User: The target is a helix-turn-helix protein from Algoriphagus: MNRDIFVKIGKIESALHWVEKSQLIDFAHEVNVLFLEEKILFRILEANSFELTVRITQGKPENLPTKSTKELSLVAKNLFGKYFPYHQIQTRAIPYREIPAKEIRPVTIKTRLKEQGISLNQIARETGIPRAQIYDWVQGVEPLNAVTRAMFYYMLK

The starting minibinder is: SVDESDLSPEEREELRAEQIEELGELLEEGDLDALAEAAVEEAADGYQAIELLSNFLEAIQEDYDEEEFDIILWSLAKRFIKALVASN

This is the structural model for those sequences.
């Protein structure tokens, strides 16, 4: 199945029939190089006979600098424009960013609340979350998931 | 926002499944801001909004490459918190 060589382009199955069969291996190779060297991934968001919308994301490259939104969009337009010459290529780029929110723990939250003089009632008012629930997260009674860690990171930054 | 206090457990579960499906449609359209705003708007309070978004992310996780999912998750979480605070 051609989709097996395109694992770094999500939802490509809906668009592959527009790519010349003689070009499929070259297309897959270029996609793979972009992932291996720069941690760039693609996903087809919308496709019709004249327009292709592609999301492009970048993880953390091992040895190369990250690319900006504009640079990632150019990568996607050059790549997809080559293999989809009769399509307009629209892009949605998400550049790499460090995510310190992953490291938030209850002790981190307590420390930042004290440092900033922010009460649990203030958090509750700003978020519409019951104070009792905020207390349980801060005390470590209830585990923090990714969304909850993001909340405390951005509110106590 | 939806008032969930009058719903049976079965009705709440059905509502949640419908909400998750709606968020999935927004993700497929690529509108991450609309997705974050919908998660806040559809839930009864901030805790339920966090639960909805977290359940949605768990539901879609297997459909994505691990690195792509991680990027989507944190981008959505950031947008979601901004929308949550703005709504209160």
């Amino acid at each position: 199945m051609n989709r097996d060589i395109f694992v770094k382009i999500g939802k490509i199955e809906s668009a592959l029939h527009w790519v010349e069969k003689s070009q499929l291996i070259d297309f897959a190779h270029e996609v793979n190089v972009l992932f291996l060297e720069e941690k760039i991934l693609f996903r087809i968001l919308e496709a019709n006979s004249f327009e292709l919308t592609v999301r492009i994301t970048q993880g953390k490259p091992e040895n190369l600098p990250t690319k900006s939104t504009k640079e990632l969009s150019l990568v996607a337009k050059n790549l997809f424009g080559k293999y989809f010459p009769y399509h307009q290529i629209q892009t949605r780029a998400i550049p790499y960013r460090e995510i310190p929110a992953k490291e938030i723990r209850p002790v981190t939250i307590k420390t930042r609340l004290k440092e900033q003089g922010i009460s649990l009632n203030q958090i509750a008012r700003e978020t519409g979350i019951p104070r009792a629930q905020i207390y349980d997260w801060v005390q470590g009674v209830e585990p923090l998931n990714a969304v909850t860690r993001a909340m405390f990171y951005y509110m106590l930054k | 926002s939806v008032d969930e206090s009058d719903l049976s457990p079965e009705e709440r579960e059905e509502l949640r499944a419908e909400q998750i499906e709606e968020l999935g449609e927004l993700l497929e359209e690529g509108d991450l801001d609309a997705l974050a705003e919908a998660a806040v708007e559809e839930a009864a309070d901030g805790y339920q909004a966090i639960e909805l978004l977290s359940n949605f992310l768990e539901a879609i996780q297997e459909d994505y490459d691990e690195e792509e999912f991680d990027i989507i998750l944190w981008s959505l979480a950031k947008r979601f918190i901004k929308a949550l605070v703005a709504s209160n």

Where does it sit?

Expert: All structures and binding effects here are computed predictions, not measurements. Binder helix 3 lies against target G128, Q133, W137, N145 and V147. Helix 4 runs from the target's strands, around R43, T57 and I94, to a largely hydrophobic helical face spanning A146 to M155.

User: Does K78E+I81V+V85I make the binder stick better?

Expert: No, predicted binding stays roughly level, so the start remains the running best. In helix 4, E78 adds a salt bridge to target R97, V81 trades target A150 for Y154, and I85 still meets target M155.

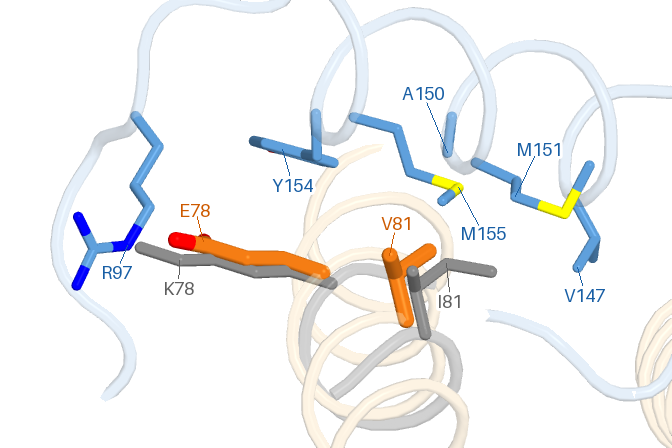
I81V and K78E near target R97, M151 and Y154, with old side chains gray, new ones orange and target residues blue. The close-ups each come from a single predicted structure, whose polar contacts are dashed; the text goes by what most predictions agree on, which may be fewer bonds.

User: Is L73F+A77V+I81V expected to increase affinity?

Expert: No, little change is expected, and it is not kept. F73 and V77 cover more of the target helix around V147 and A150, but V81 loses target A150 and binder F80 leaves V147. Gains and losses may cancel.

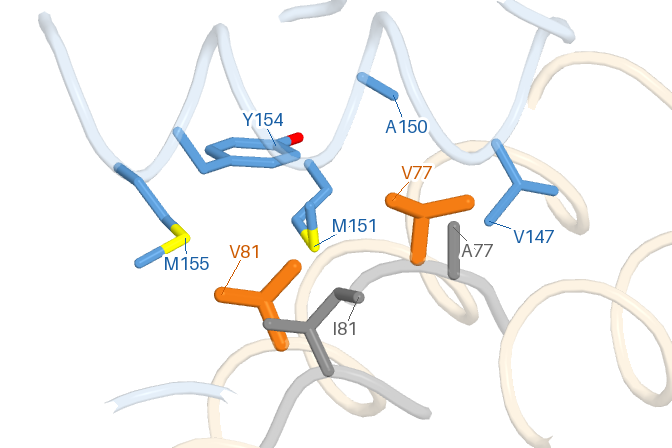
I81V and A77V near target V147, A150 and Y154.

User: Rate E29A+L73F+K78E: helps, hurts, or neutral?

Expert: It is predicted to help and becomes the running best. A29, in helix 1, gains a backbone hydrogen bond to target R92. F73 extends from target A146 to V147 and A150, while E78 replaces a positive charge with a negative one that pairs with target R97. This design alone cannot apportion credit.

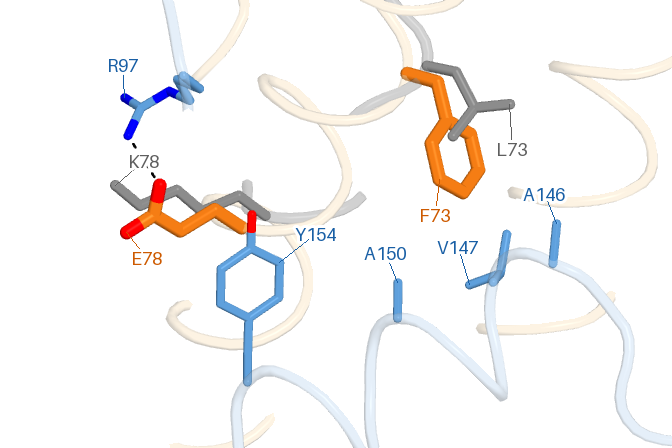
L73F and K78E near target R97, A146 and V147.

User: Does G46I+E51Y+E68L improve binding?

Expert: No, predicted binding is far worse, and it is dropped. Previously, G46 bonded backbone to backbone with target G128, E68 paired with target R43, and E51 had no steady partner. The mutant cannot be placed reliably, so its contacts offer no explanation.

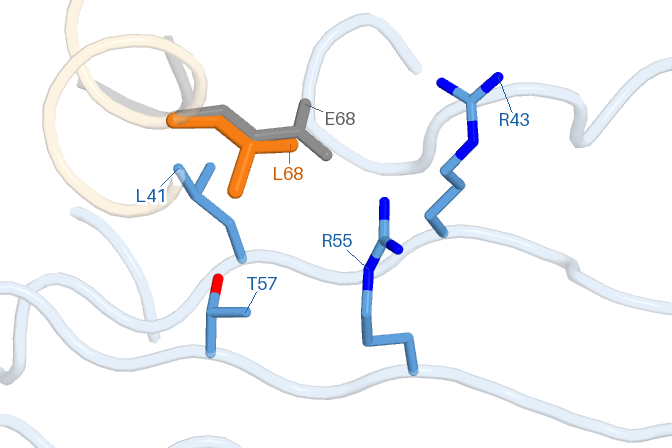
E68L near target L41, R43 and R55.

User: Should L32F+E67Q+F73N raise affinity?

Expert: No, expected affinity is about the same, so the running best stands. F32, in helix 2, keeps target I94. Q67 exchanges a salt bridge with target K8 for a hydrogen bond to K39's backbone, and N73 only grazes target A146. A salt bridge gained between binder D70 and target K102 may compensate.

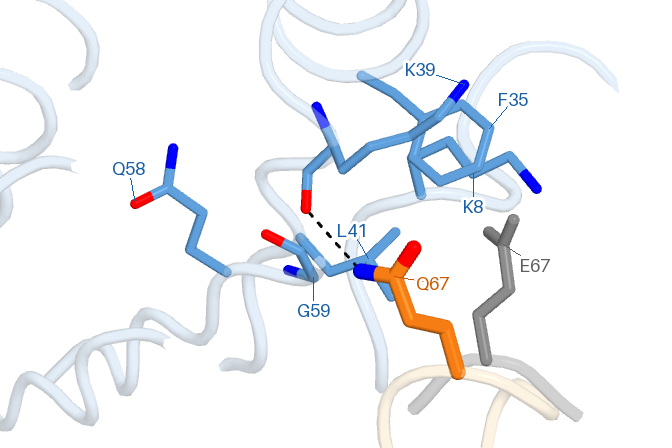
E67Q near target K8, K39 and L41.

User: How does L32Y+G46T+Y47V rate?

Expert: It hurts predicted binding badly and is discarded. Y32 gains a hydrogen bond to target R55, but T46 bonds to target T127's backbone instead of G128's. V47 loses the tyrosine's packing against target Q133 and W137 and its hydrogen bond to E142. This end of helix 3 may need glycine's close approach, the ring's reach, or both.

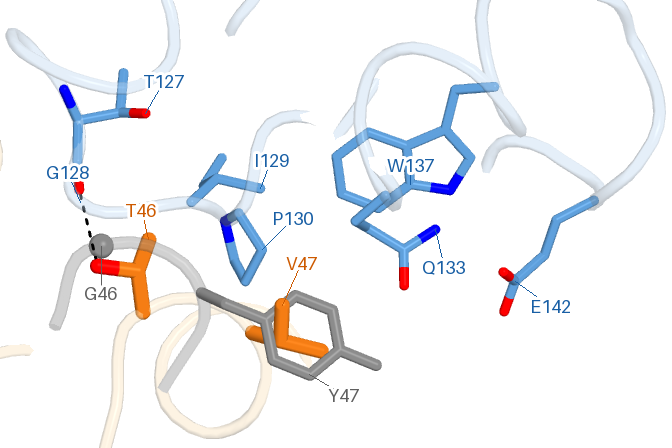
Y47V and G46T near target G128, Q133 and W137.

User: Does A77V alone tighten binding?

Expert: No, modelled binding weakens, so A77 stays. In helix 4, alanine skims target A150 and Y154, whereas valine presses against A150. A branched side chain may fit poorly here, although the earlier combination containing it comes out level.

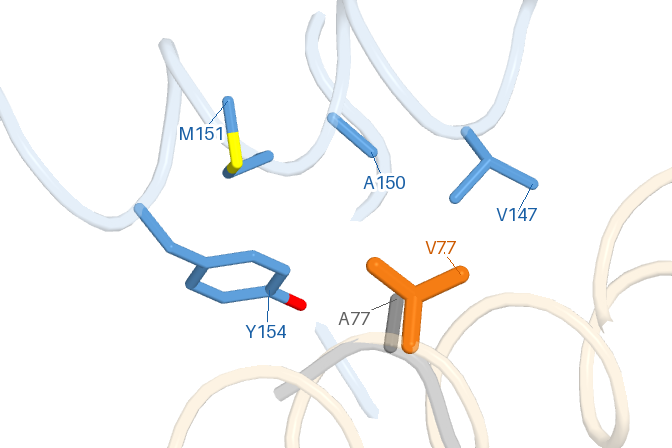
A77V near target A150 and Y154.

User: Is an increase expected from I50Y+E68I+V85R?

Expert: No, a large decrease is expected, and it is set aside. Y50 trades target M151 for W137 and hydrogen bonds to N145 and T148, and R85 pairs with target E126. However, I68 cannot form the salt bridge to target R43, and binder L53 and S54 lose target V147 and N145. The new contacts apparently do not repay those losses.

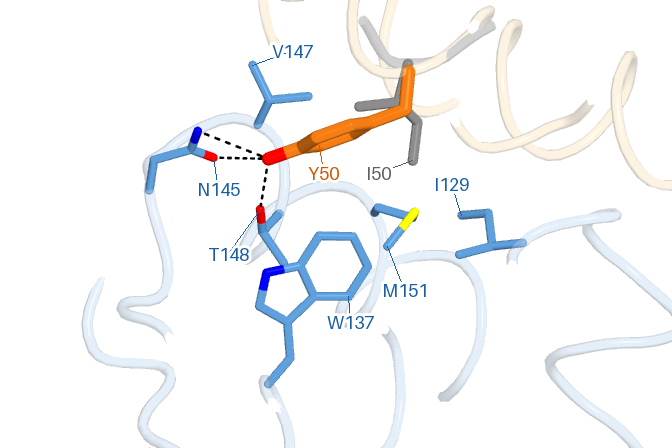
I50Y near target W137, N145 and T148.

User: Does I71T help, hurt, or do neither?

Expert: It helps in the prediction, giving a new running best. In helix 4, isoleucine rests against target T57, Q58 and G59. Threonine keeps T57, reaches I94 and hydrogen bonds to Q58's backbone. A small polar side chain plausibly suits this strand's available backbone groups.

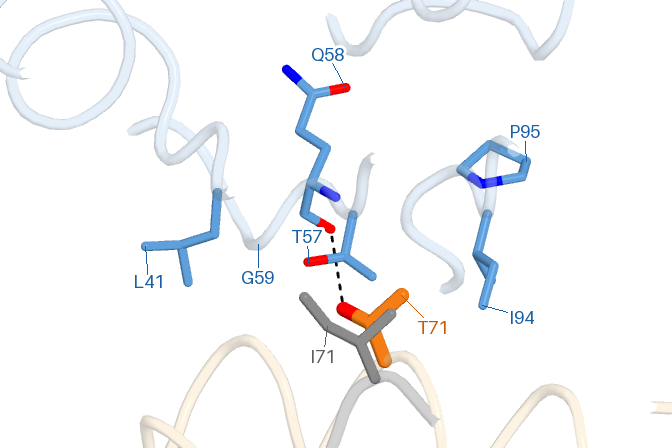
I71T near target T57, Q58 and I94.

User: Does L35A+W74V+V85I make it stick better?

Expert: Yes, predicted binding improves, and all three carry forward. V74 gives up tryptophan's contacts with target A101 and A150, keeps I99 and adds R97. I85 settles against target M155, which valine only brushes. Binder position 35 has no steady target contact before or after. No mutation is isolated, so the source of the gain is uncertain.

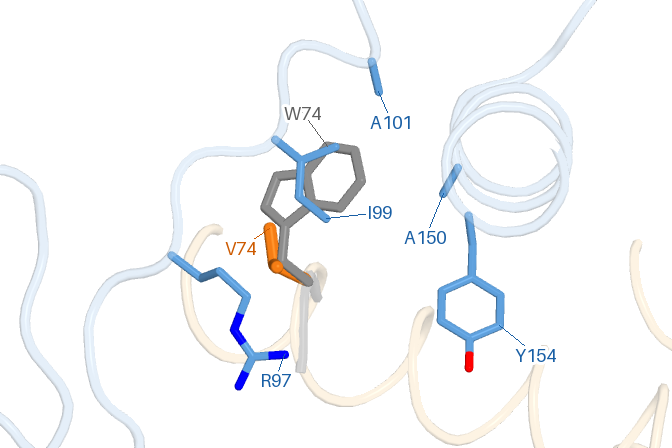
W74V near target R97, I99 and A101.

User: Is I85Y expected to raise affinity?

Expert: No, a decrease is expected, and I85 stays. Near the end of helix 4, tyrosine leaves target M155 for E126 and T127, while binder I81 loses target Y154. The ring may be too large to sit against the methionine.

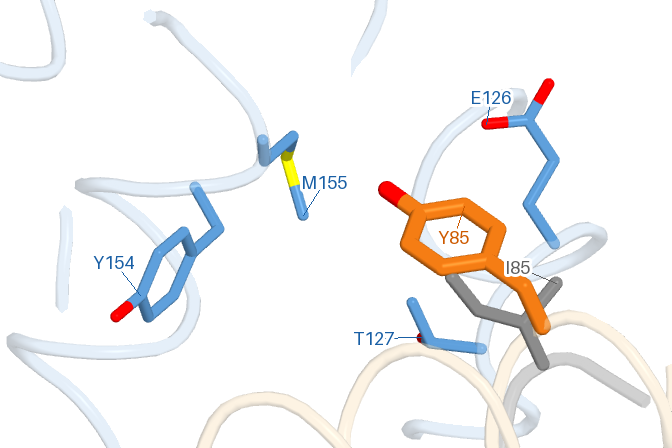
I85Y near target E126, T127 and M155.

User: How would you rate T71Y+E78Q+L84Q?

Expert: It is predicted to hurt greatly and is not kept. Y71 adds hydrogen bonds to the target backbone at G59 and K60, and Q84 adds one at T127. Yet Q78 reduces the salt bridge with target R97 to a hydrogen bond, and binder N88 loses target T127, perhaps displaced by Q84. Extra hydrogen bonds need not mean a better fit.

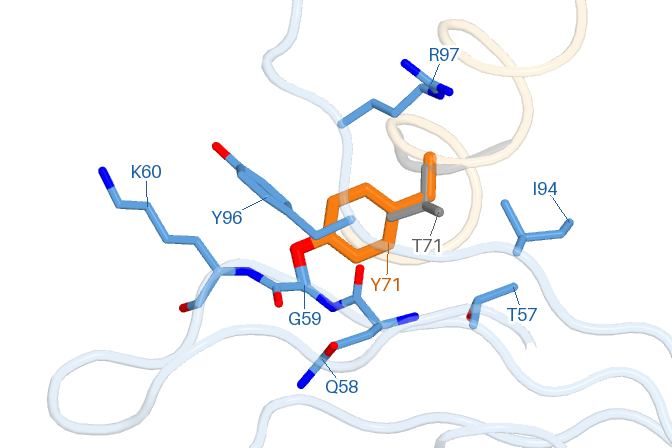
T71Y near target Q58, G59 and K60.

User: Does D65Y+T71H+I72Q strengthen binding?

Expert: No, computed binding is much weaker, so the running best holds. Beforehand, loop residue D65 pairs with target K8, T71 bonds to target Q58, and I72 lightly touches the target's strands. No dependable arrangement emerges for the mutant, leaving the cause unresolved.

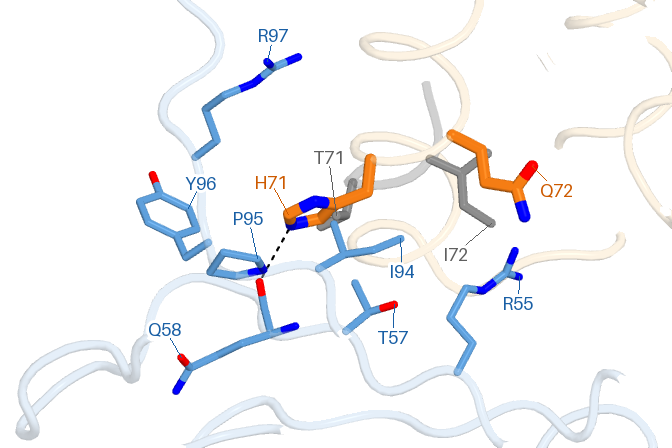
T71H and I72Q near target T57, Q58 and I94.

User: Should E51T increase affinity?

Expert: No real change is expected, and E51 stays. This helix 3 glutamate only brushes target N145, and threonine has no lasting contact, suggesting a peripheral position.

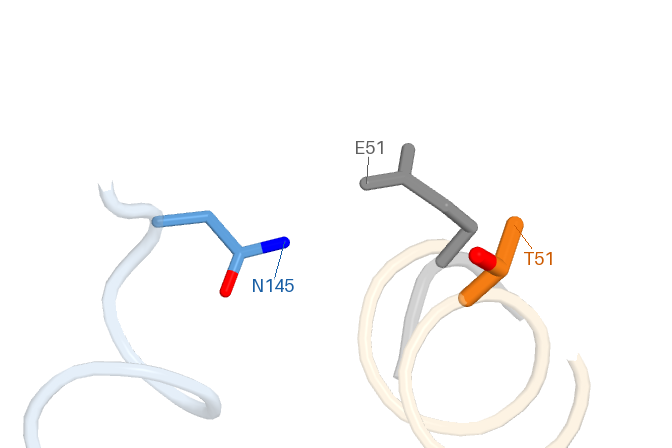
E51T near target N145.

User: Is Y47L+F80M+L84V helpful, harmful, or neutral?

Expert: Harmful, by prediction, so it is dropped. L47 still meets target Q133 and W137, and V84 keeps target T127, but M80 nearly loses target V147. Binder G46 also loses its bond to target G128. The smaller side chains may seat this region less snugly.

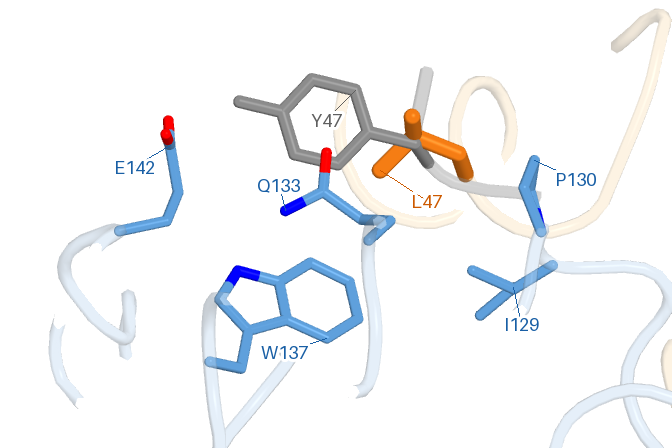
Y47L near target Q133 and W137.

User: Does E78Q alone improve binding?

Expert: No, predicted binding worsens, and E78 stays. Glutamine still touches target Y154 and hydrogen bonds to R97, but the salt bridge is gone. Since the two side chains are similar in size, charge probably matters.

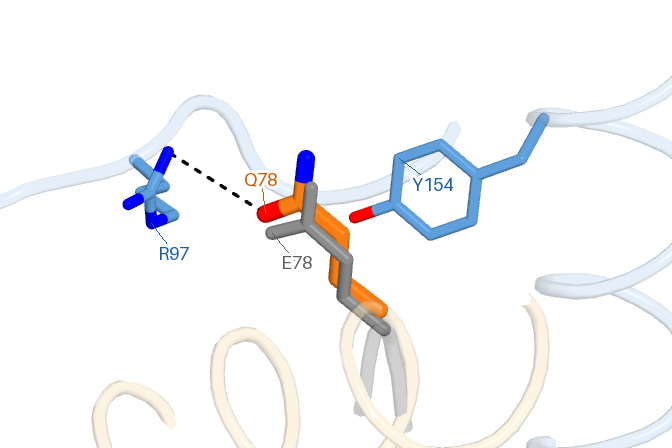
E78Q near target R97 and Y154.

User: Which design is best overall?

Expert: The one carrying E29A+L35A+I71T+L73F+W74V+K78E+V85I, predicted to bind far better than the start, with a confidently modelled interface: SVDESDLSPEEREELRAEQIEELGELLEAGDLDAAAEAAVEEAADGYQAIELLSNFLEAIQEDYDEEEFDTIFVSLAERFIKALIASN

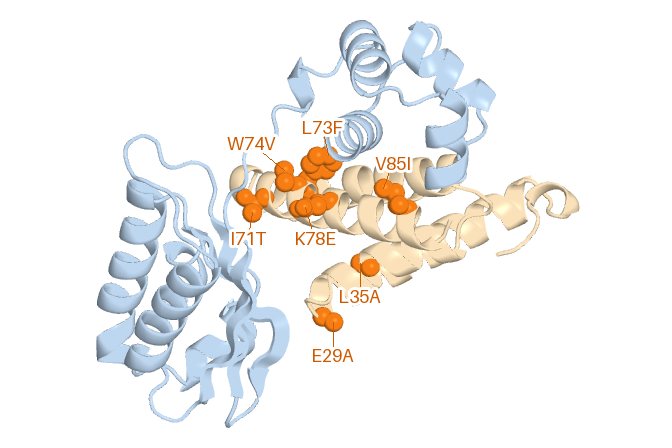
The final complex, with the target pale blue, the binder pale orange and side chains differing from the start as orange spheres.

User: What does this target want from a binder?

Expert: Single mutations give the clearest guidance. The predictions favor small, polar T71 against the backbone of target Q58, negative E78 opposite target R97, small A77 beside target A150, and aliphatic I85 on target M155.

Combined mutations suggest, less firmly, keeping G46 against target G128, aromatic Y47 by target W137, hydrophobic I50 and F80 on target V147, and acidic D65 and E68 facing target K8 and R43. Binder positions 32, 67 and 73 appear more tolerant, and 74 does not need tryptophan.

The predictions argue against neutralizing E78, enlarging A77, or putting rings at binder positions 50, 71 or 85, even where a ring offers new contacts.